# A nanobody against a MoaD/ThiS family protein

The surface covered by this nanobody combined hydrophobic strand residues, an arginine-rich region near the N-terminus, and an acidic loop beside a short helix. It belonged to a MoaD/ThiS family protein from Chloroflexota. All structures and binding effects described here were predicted, and none was measured.

Target sequence: MPTLRIPTHLRSHTEEQREVRVSGDTVAKILADFATRYPAVRPHVFDENGELRPFVNLFLNDEDVRFLQGTETHVNEDDRLMLLSTVAGG

Starting nanobody: QVQLQESGGGLVQAGGSLRLSCAASGSILSDYIVGWYRQAPGKQRELLASIHPDGRIRYADSVKDRFTISRDNAKNTVYLQINSLKPEDTAVYYCNSYLIDEDANAESYWGQGTQVTVSS

In silico complex, binder last:
Amino acid sequence: MPTLRIPTHLRSHTEEQREVRVSGDTVAKILADFATRYPAVRPHVFDENGELRPFVNLFLNDEDVRFLQGTETHVNEDDRLMLLSTVAGG
Amino acid sequence: QVQLQESGGGLVQAGGSLRLSCAASGSILSDYIVGWYRQAPGKQRELLASIHPDGRIRYADSVKDRFTISRDNAKNTVYLQINSLKPEDTAVYYCNSYLIDEDANAESYWGQGTQVTVSS
């Protein structure tokens, strides 16, 4: 199963886990599985339209999925995902 | 305090080229993932290219044949060479640097932007 690394400020919503195992063969399915298992992350990760918030990014094996196929990006069994929250700096 | 400053924008005719610069103070850019973005009026900010500390480079498909990112560590500066410019490349261009820690937290910094205007 792929793994999803969780940023510190969301861990209270994922039972204090740094990583969780997730199911899906696309980024879209992975995100859906994640939000289904941990519903409290939804307002922190998704906007009211169900899209990722502007400050939330997803990396697959250290690659920003925006350089791949976005939510359609294929995910393999041993892949590592990282959910990032970035803040605009000065 | 970390500050990024873009420069090198301007008015250019279609088919022309510019070299944009992102110079940093208060940080060493070679330790960061540095990305170039652009934002046209009324559109979301678009990721164009990135360079990683290990030298790995990526491009968005929309620009991969025309844009080249590079880094000069001695000048603490990252460049974006933008060639074969089209009117649709008109936008404010931004650089962003960020560091991802082992806890998947990201600290990021943005520059003020440099305007690129491409006339037909």

Numbering is sequential along each chain rather than by an antibody scheme. In the starting model, the binder's CDR2 met target Asp62, Glu63 and Phe67. Its CDR3 covered target Phe59, Met82 and Leu84, and reached Arg5, Arg11, Arg18 and the C-terminal tail. Each mutant was made from the best design so far and compared with it.

## The helix and the C-terminal strand

R58W+Y109P was predicted to leave binding about the same. Binder Arg58 had formed a salt bridge with target Glu63 and rested against Phe67. Tryptophan gave up the bridge and lay against target Arg66 and Phe67, while Pro109 lost the tyrosine's faint contact with the tail. The binder shifted, bringing its Ile33 and His52 onto the target, which may have offset the losses. Neither edit was kept.

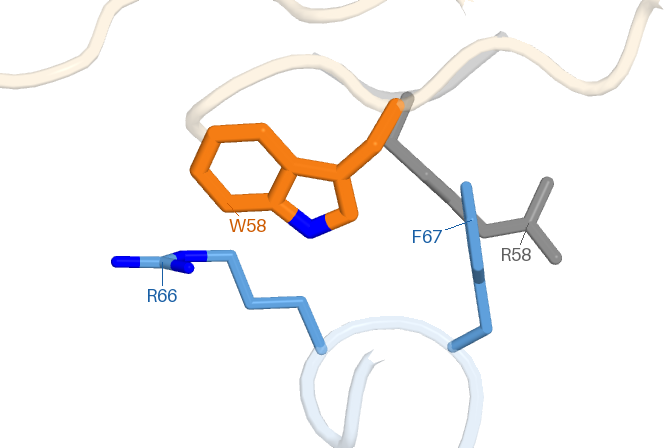
R58W near target Arg66 and Phe67, with the old binder laid onto the new pose; in close-ups the old side chain is gray, the new one orange and target residues blue. Here and below, any dashes link polar atoms that lie close in one sampled model; the text follows the consensus of the predictions, so the two can differ.

V34T+A106V was predicted to improve binding greatly. Binder Ala106 had only grazed target residues 85 to 87, whereas the larger, branched valine settled against Leu84 and Thr86. Nearby, binder Ala104 exchanged contact with target Arg5 for Pro7. Binder position 34 had no steady contact before or after. Better nonpolar packing at 106 is the likelier explanation, although the edits were not separated. Both were carried forward.

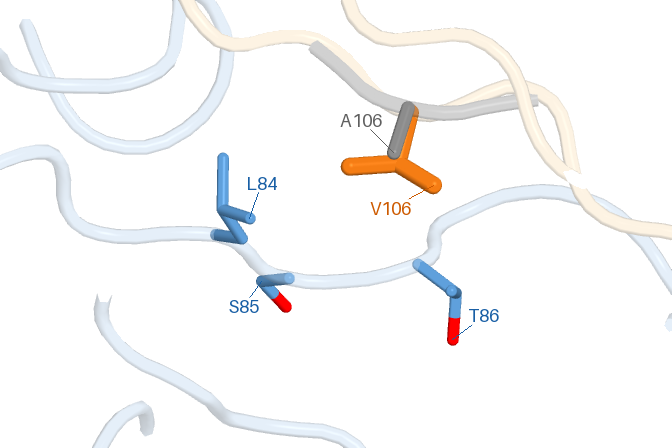
A106V beside target Leu84, Ser85 and Thr86.

R58M was expected to reduce affinity. Methionine still lay against target Glu63 and Phe67, but a neutral side chain could not reproduce the arginine's salt bridge. Losing that attraction with no new contacts in return probably explains the cost, and binder Arg58 stayed.

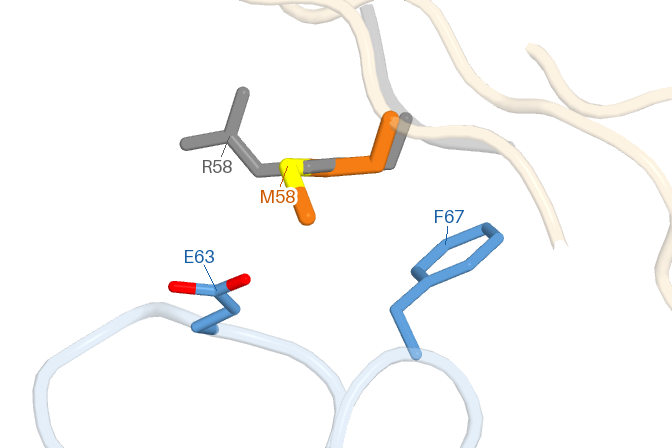
R58M beside target Glu63 and Phe67.

## The arginine-rich region, the acidic loop and the tail

A104F was predicted to stabilize the complex. Binder Ala104 had touched target Pro7 and Met82; the phenyl ring reached across Arg5, Ile6, Arg18 and Met82. Arginine offers a hydrocarbon stem and a flat guanidinium group, both suitable surfaces for an aromatic ring. This packing apparently outweighed losses elsewhere, including binder Tyr98's contact with target Phe59 and binder Glu102's backbone hydrogen bond to target Arg5. The mutant became the best design so far.

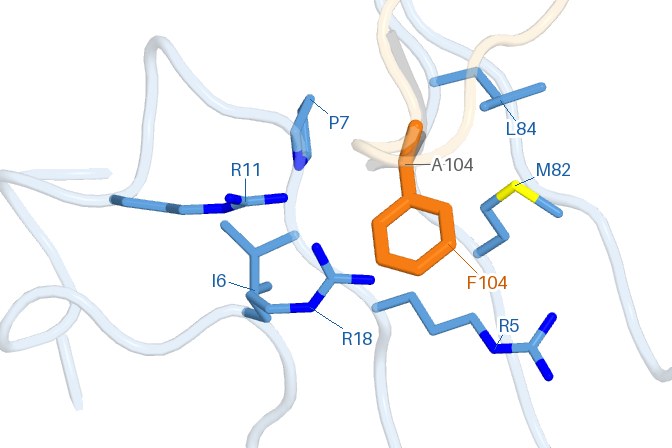
A104F among target Arg5, Ile6, Pro7, Arg11, Arg18, Met82 and Leu84.

For Y59G+Y109R, the prediction was impaired binding. Binder position 59 only brushed target Phe67 with either residue, and Arg109 lost the tyrosine's marginal contact with target Gly89. These contacts do not explain the result, though glycine may have loosened the binder's own strand. The pair was dropped.

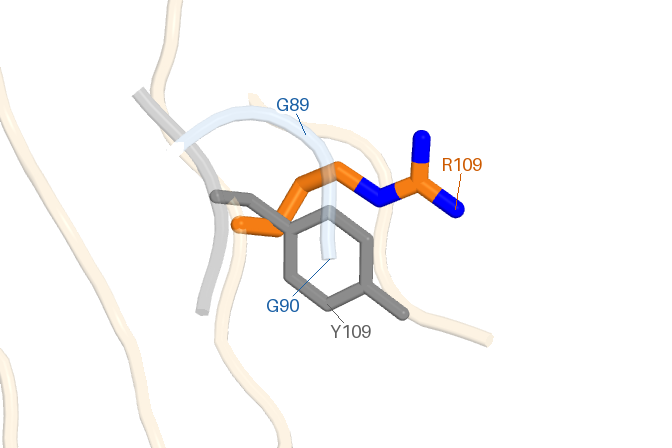
Y109R near target Gly89 and Gly90.

R56K was predicted to be harmless, without a clear gain. Lysine preserved both the hydrogen bond to the backbone of target Asp62 and the salt bridge with Glu63. Either long, positive side chain seemed to suit the acidic loop, and the binder retained Arg56.

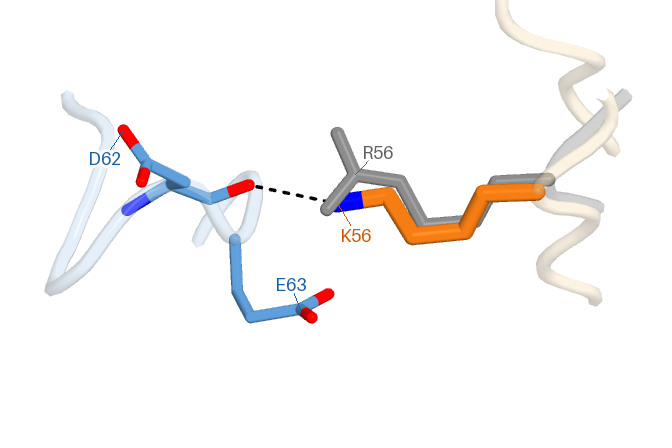
R56K beside target Asp62 and Glu63.

E102D+F104I was expected to reduce affinity sharply. Binder Glu102 had been making a backbone hydrogen bond to target Arg18, but Asp102 merely skimmed Arg5. Ile104 made only glancing contact with target Arg5 and Thr8, and binder Asp103 lost its salt bridge with target Arg11. Isoleucine is hydrophobic but lacks a broad, flat face, so it may have seated the loop poorly. This mutant alone could not apportion the loss, and it was discarded.

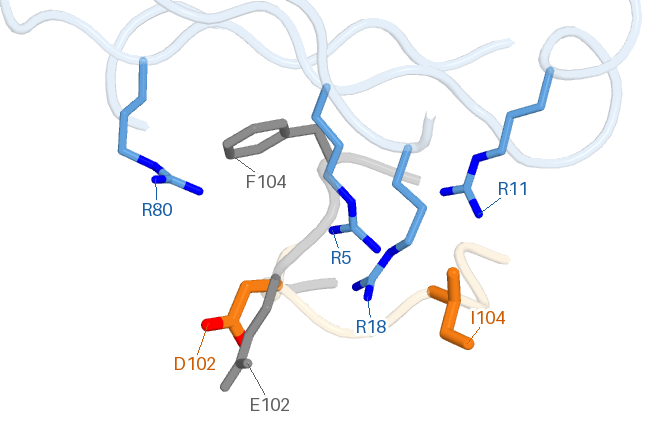
F104I and E102D near target Arg5, Arg11, Arg18 and Arg80, with the old binder laid onto the new pose.

S108A+Y109K was predicted to be very harmful. Binder Ser108 had rested on target Thr86, which alanine, lacking the hydroxyl, scarcely reached. Lys109 remained as peripheral to the target's tail as the tyrosine had been. Such small contact changes do not account for the size of the effect. Neither edit was retained.

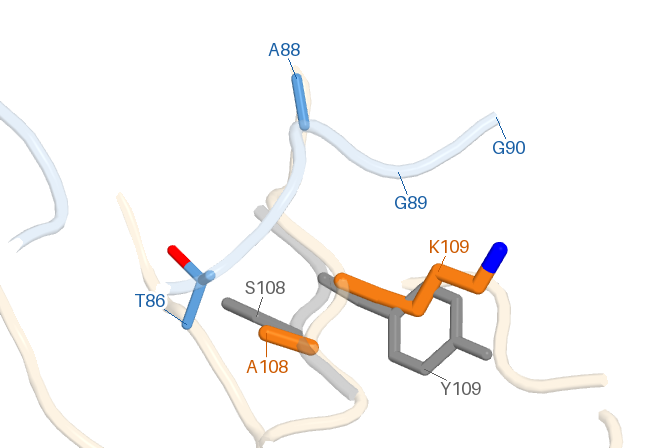
S108A and Y109K near target Thr86, Ala88, Gly89 and Gly90.

## CDR3 over the strands and their border

Y98L+V106T was predicted to destabilize the complex severely. Binder position 98 touched the target only lightly with either side chain. Thr106 stayed against target Leu84 and formed a hydrogen bond to the Ser85 backbone, but lost valine's packing with Thr86. Threonine replaces a valine methyl with a hydroxyl, which is costly to remove from water. That cost or the missing ring at 98 could explain the outcome, and the pair was set aside.

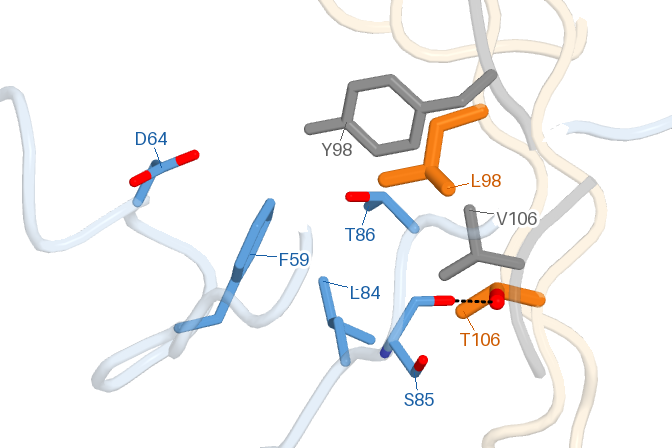
V106T and Y98L with target Phe59, Asp64, Leu84, Ser85 and Thr86.

On its own, E102D was expected to leave affinity essentially unchanged. The hydrogen bond to target Arg18 survived, as suits a bond made through the backbone. The edit was not adopted, but it pointed to F104I as the probable cause of the predicted loss in E102D+F104I.

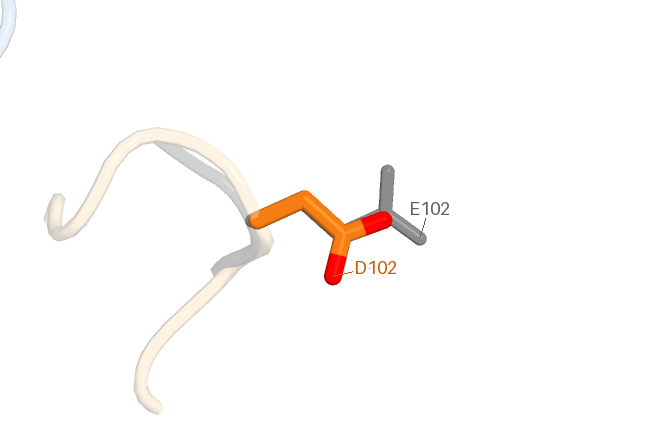
E102D, with no target residue close enough to be drawn.

## CDR2 at the helix, CDR3 at the arginines

With R58Y+Y59I, binding was predicted to be greatly impaired. Tyr58 lay against target Leu68 instead of Glu63 and Phe67, and Ile59 made no lasting contact. The binder moved, and its framework residues Tyr37 and Leu47 lost their hold on target Arg66. New framework contacts with target Phe67 and Glu63 apparently did not compensate, and neither edit was kept.

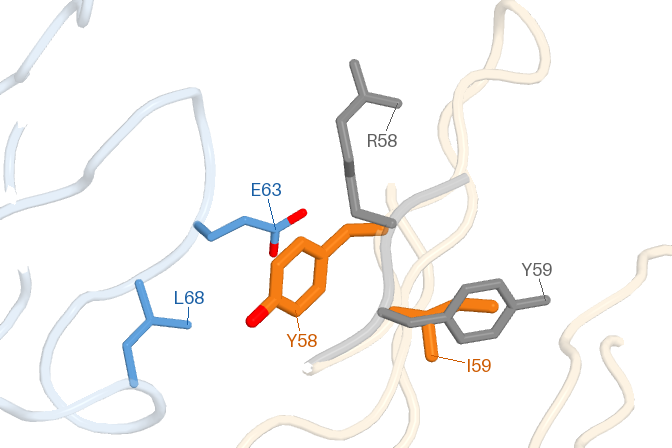
R58Y and Y59I near target Glu63 and Leu68, with the old binder laid onto the new pose.

R58E was predicted to be strongly harmful. Glutamate still touched target Phe67, but placed a negative charge beside Glu63, where arginine had formed a salt bridge. Turning attraction into repulsion would explain why it fared worse than neutral methionine had. The binder kept Arg58.

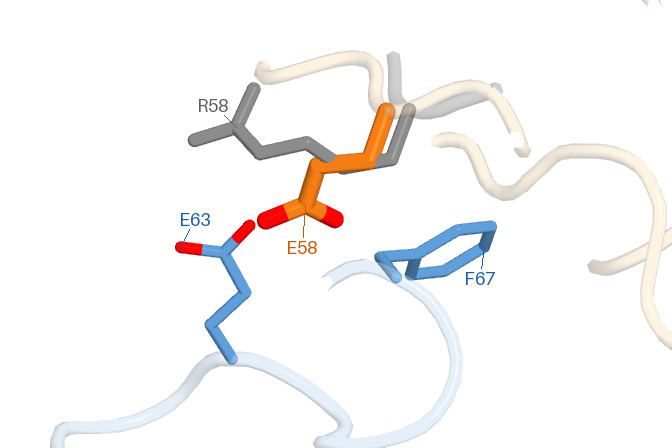
R58E beside target Glu63 and Phe67.

S50Y+F104E was expected to reduce affinity drastically. The mutant could not be placed reliably on the target, so its contacts were unknown. Tyrosine may have crowded the spot where binder Ser50 met target Phe67, and glutamate may have been a poor substitute for the ring of binder Phe104, despite the target arginines nearby. Both edits were discarded.

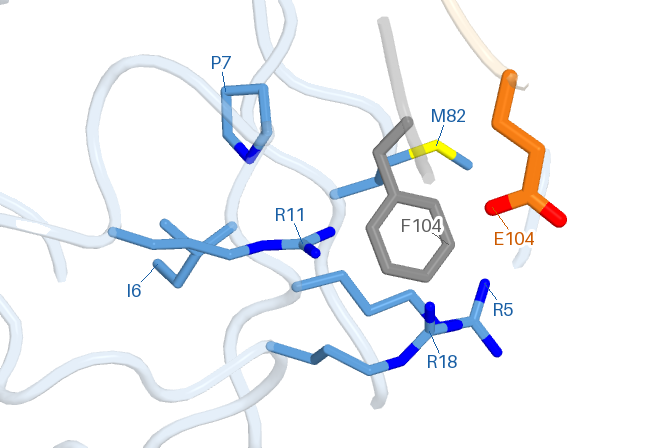
F104E laid onto the earlier design's pose, near target Arg5, Ile6, Pro7, Arg11, Arg18 and Met82.

## Around the target's Phe59 and Phe67

Y98M+V106T was predicted to impair binding. Met98 made firmer contact with target Phe59 than tyrosine had. Thr106 remained on target Leu84 and gained hydrogen bonds along residues 85 to 88, mostly to the backbone. Added hydrogen bonds need not help, since they replace bonds to water. Both mutants containing Thr106 lost ground, which suggests a preference for valine, although both also removed binder Tyr98. The best design so far stood.

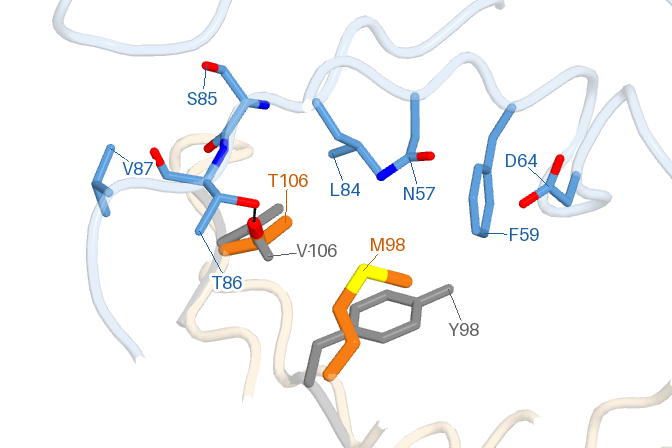
V106T and Y98M with target Asn57, Phe59, Asp64 and Leu84 through Val87.

Y59F was predicted to be harmless. Like tyrosine, phenylalanine at binder position 59 only brushed target Phe67, so the hydroxyl appeared dispensable. With no clear gain, the edit was not carried forward.

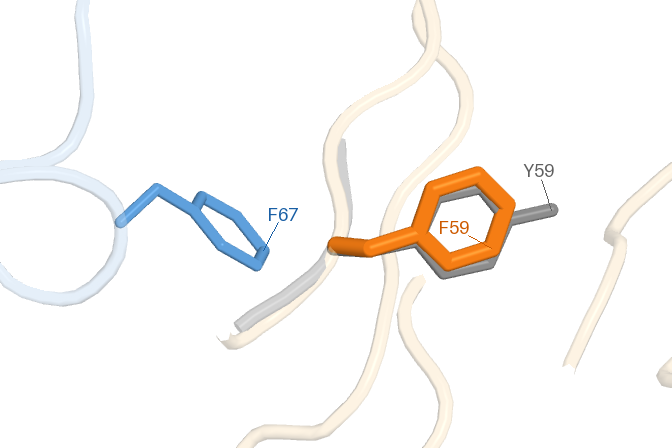
Y59F near target Phe67.

I28S+H52F was expected to enhance affinity. Binder His52 had hardly reached target Phe59, whereas Phe52 packed against it, bringing a larger, less polar ring to an aromatic partner. Binder position 28, in CDR1, had no steady contact with either residue. The ring contact is a plausible source of the gain, but neither edit was tested alone. Both entered the best design so far.

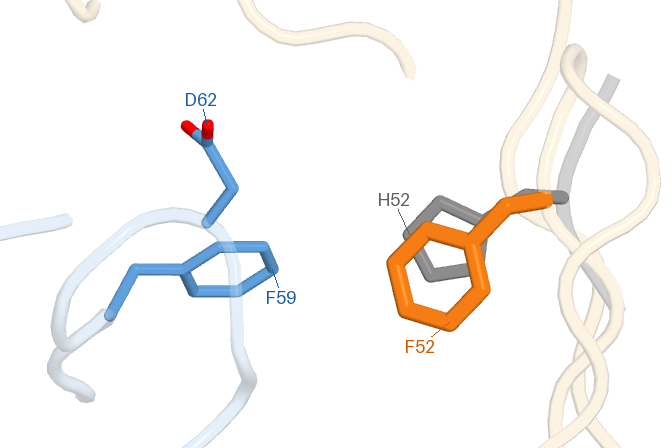
H52F beside target Phe59 and Asp62.

## The charged sides of the site

R56E+F104D was predicted to destabilize the complex greatly. No dependable binding arrangement emerged, so only the old contacts offer clues. Glutamate put a negative charge where binder Arg56 had paired with target Glu63, and aspartate removed the ring that had covered target Arg5, Ile6, Arg18 and Met82. Either change could have been costly, and neither was kept.

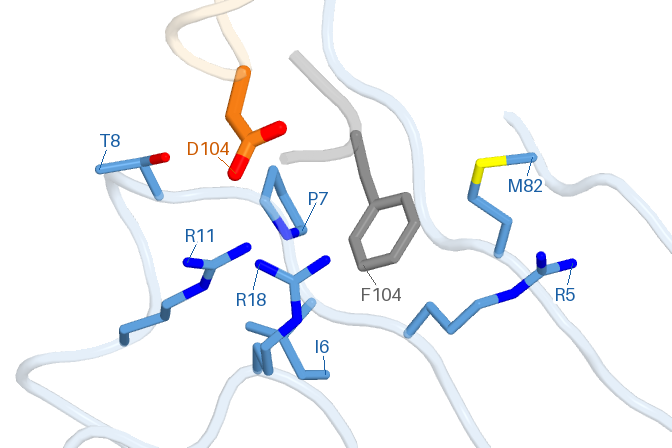
F104D laid onto the earlier design's pose, near target Arg5, Ile6, Pro7, Thr8, Arg11, Arg18 and Met82.

## The interface as a whole

The best design overall carried I28S+V34T+H52F+A104F+A106V. Together these edits were predicted to improve binding greatly over the start, and the interface was modelled with confidence.

Final nanobody: QVQLQESGGGLVQAGGSLRLSCAASGSSLSDYITGWYRQAPGKQRELLASIFPDGRIRYADSVKDRFTISRDNAKNTVYLQINSLKPEDTAVYYCNSYLIDEDFNVESYWGQGTQVTVSS

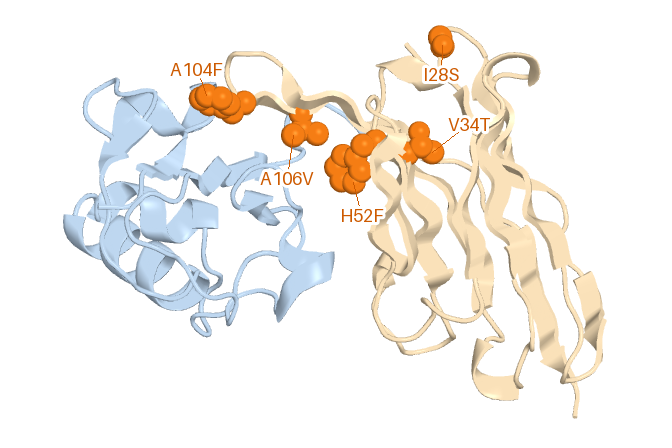
The final complex, with the target pale blue, the binder pale orange and side chains that differ from the start as orange spheres.

The predictions favored nonpolar packing over the target's strands. The clearest case was an aromatic ring at binder position 104, against target Met82 and the neighboring arginines. Paired edits also supported valine at 106 against target Leu84 and Thr86, and phenylalanine at 52 against target Phe59. Opposite target Glu63, the predictions favored positive charge: arginine or lysine at 56 and arginine at 58, although tryptophan at 58 was tolerated in a double mutant with a shifted pose.

Other modelled contacts came from positions that were never varied. Binder Ile100 covered the hydrophobic strands, Asp103 paired with target Arg11 and Arg18, Asn105 hydrogen-bonded to target Thr8, and framework Tyr37 and Leu47 met the helix.

The predictions argued most directly against glutamate or methionine at binder position 58. On the weaker evidence of paired edits, they also disfavored acids at 56 or 104, isoleucine at 104, threonine at 106, a bulky residue at 50, alanine at 108, and loss of the aromatic rings at 59 and 98.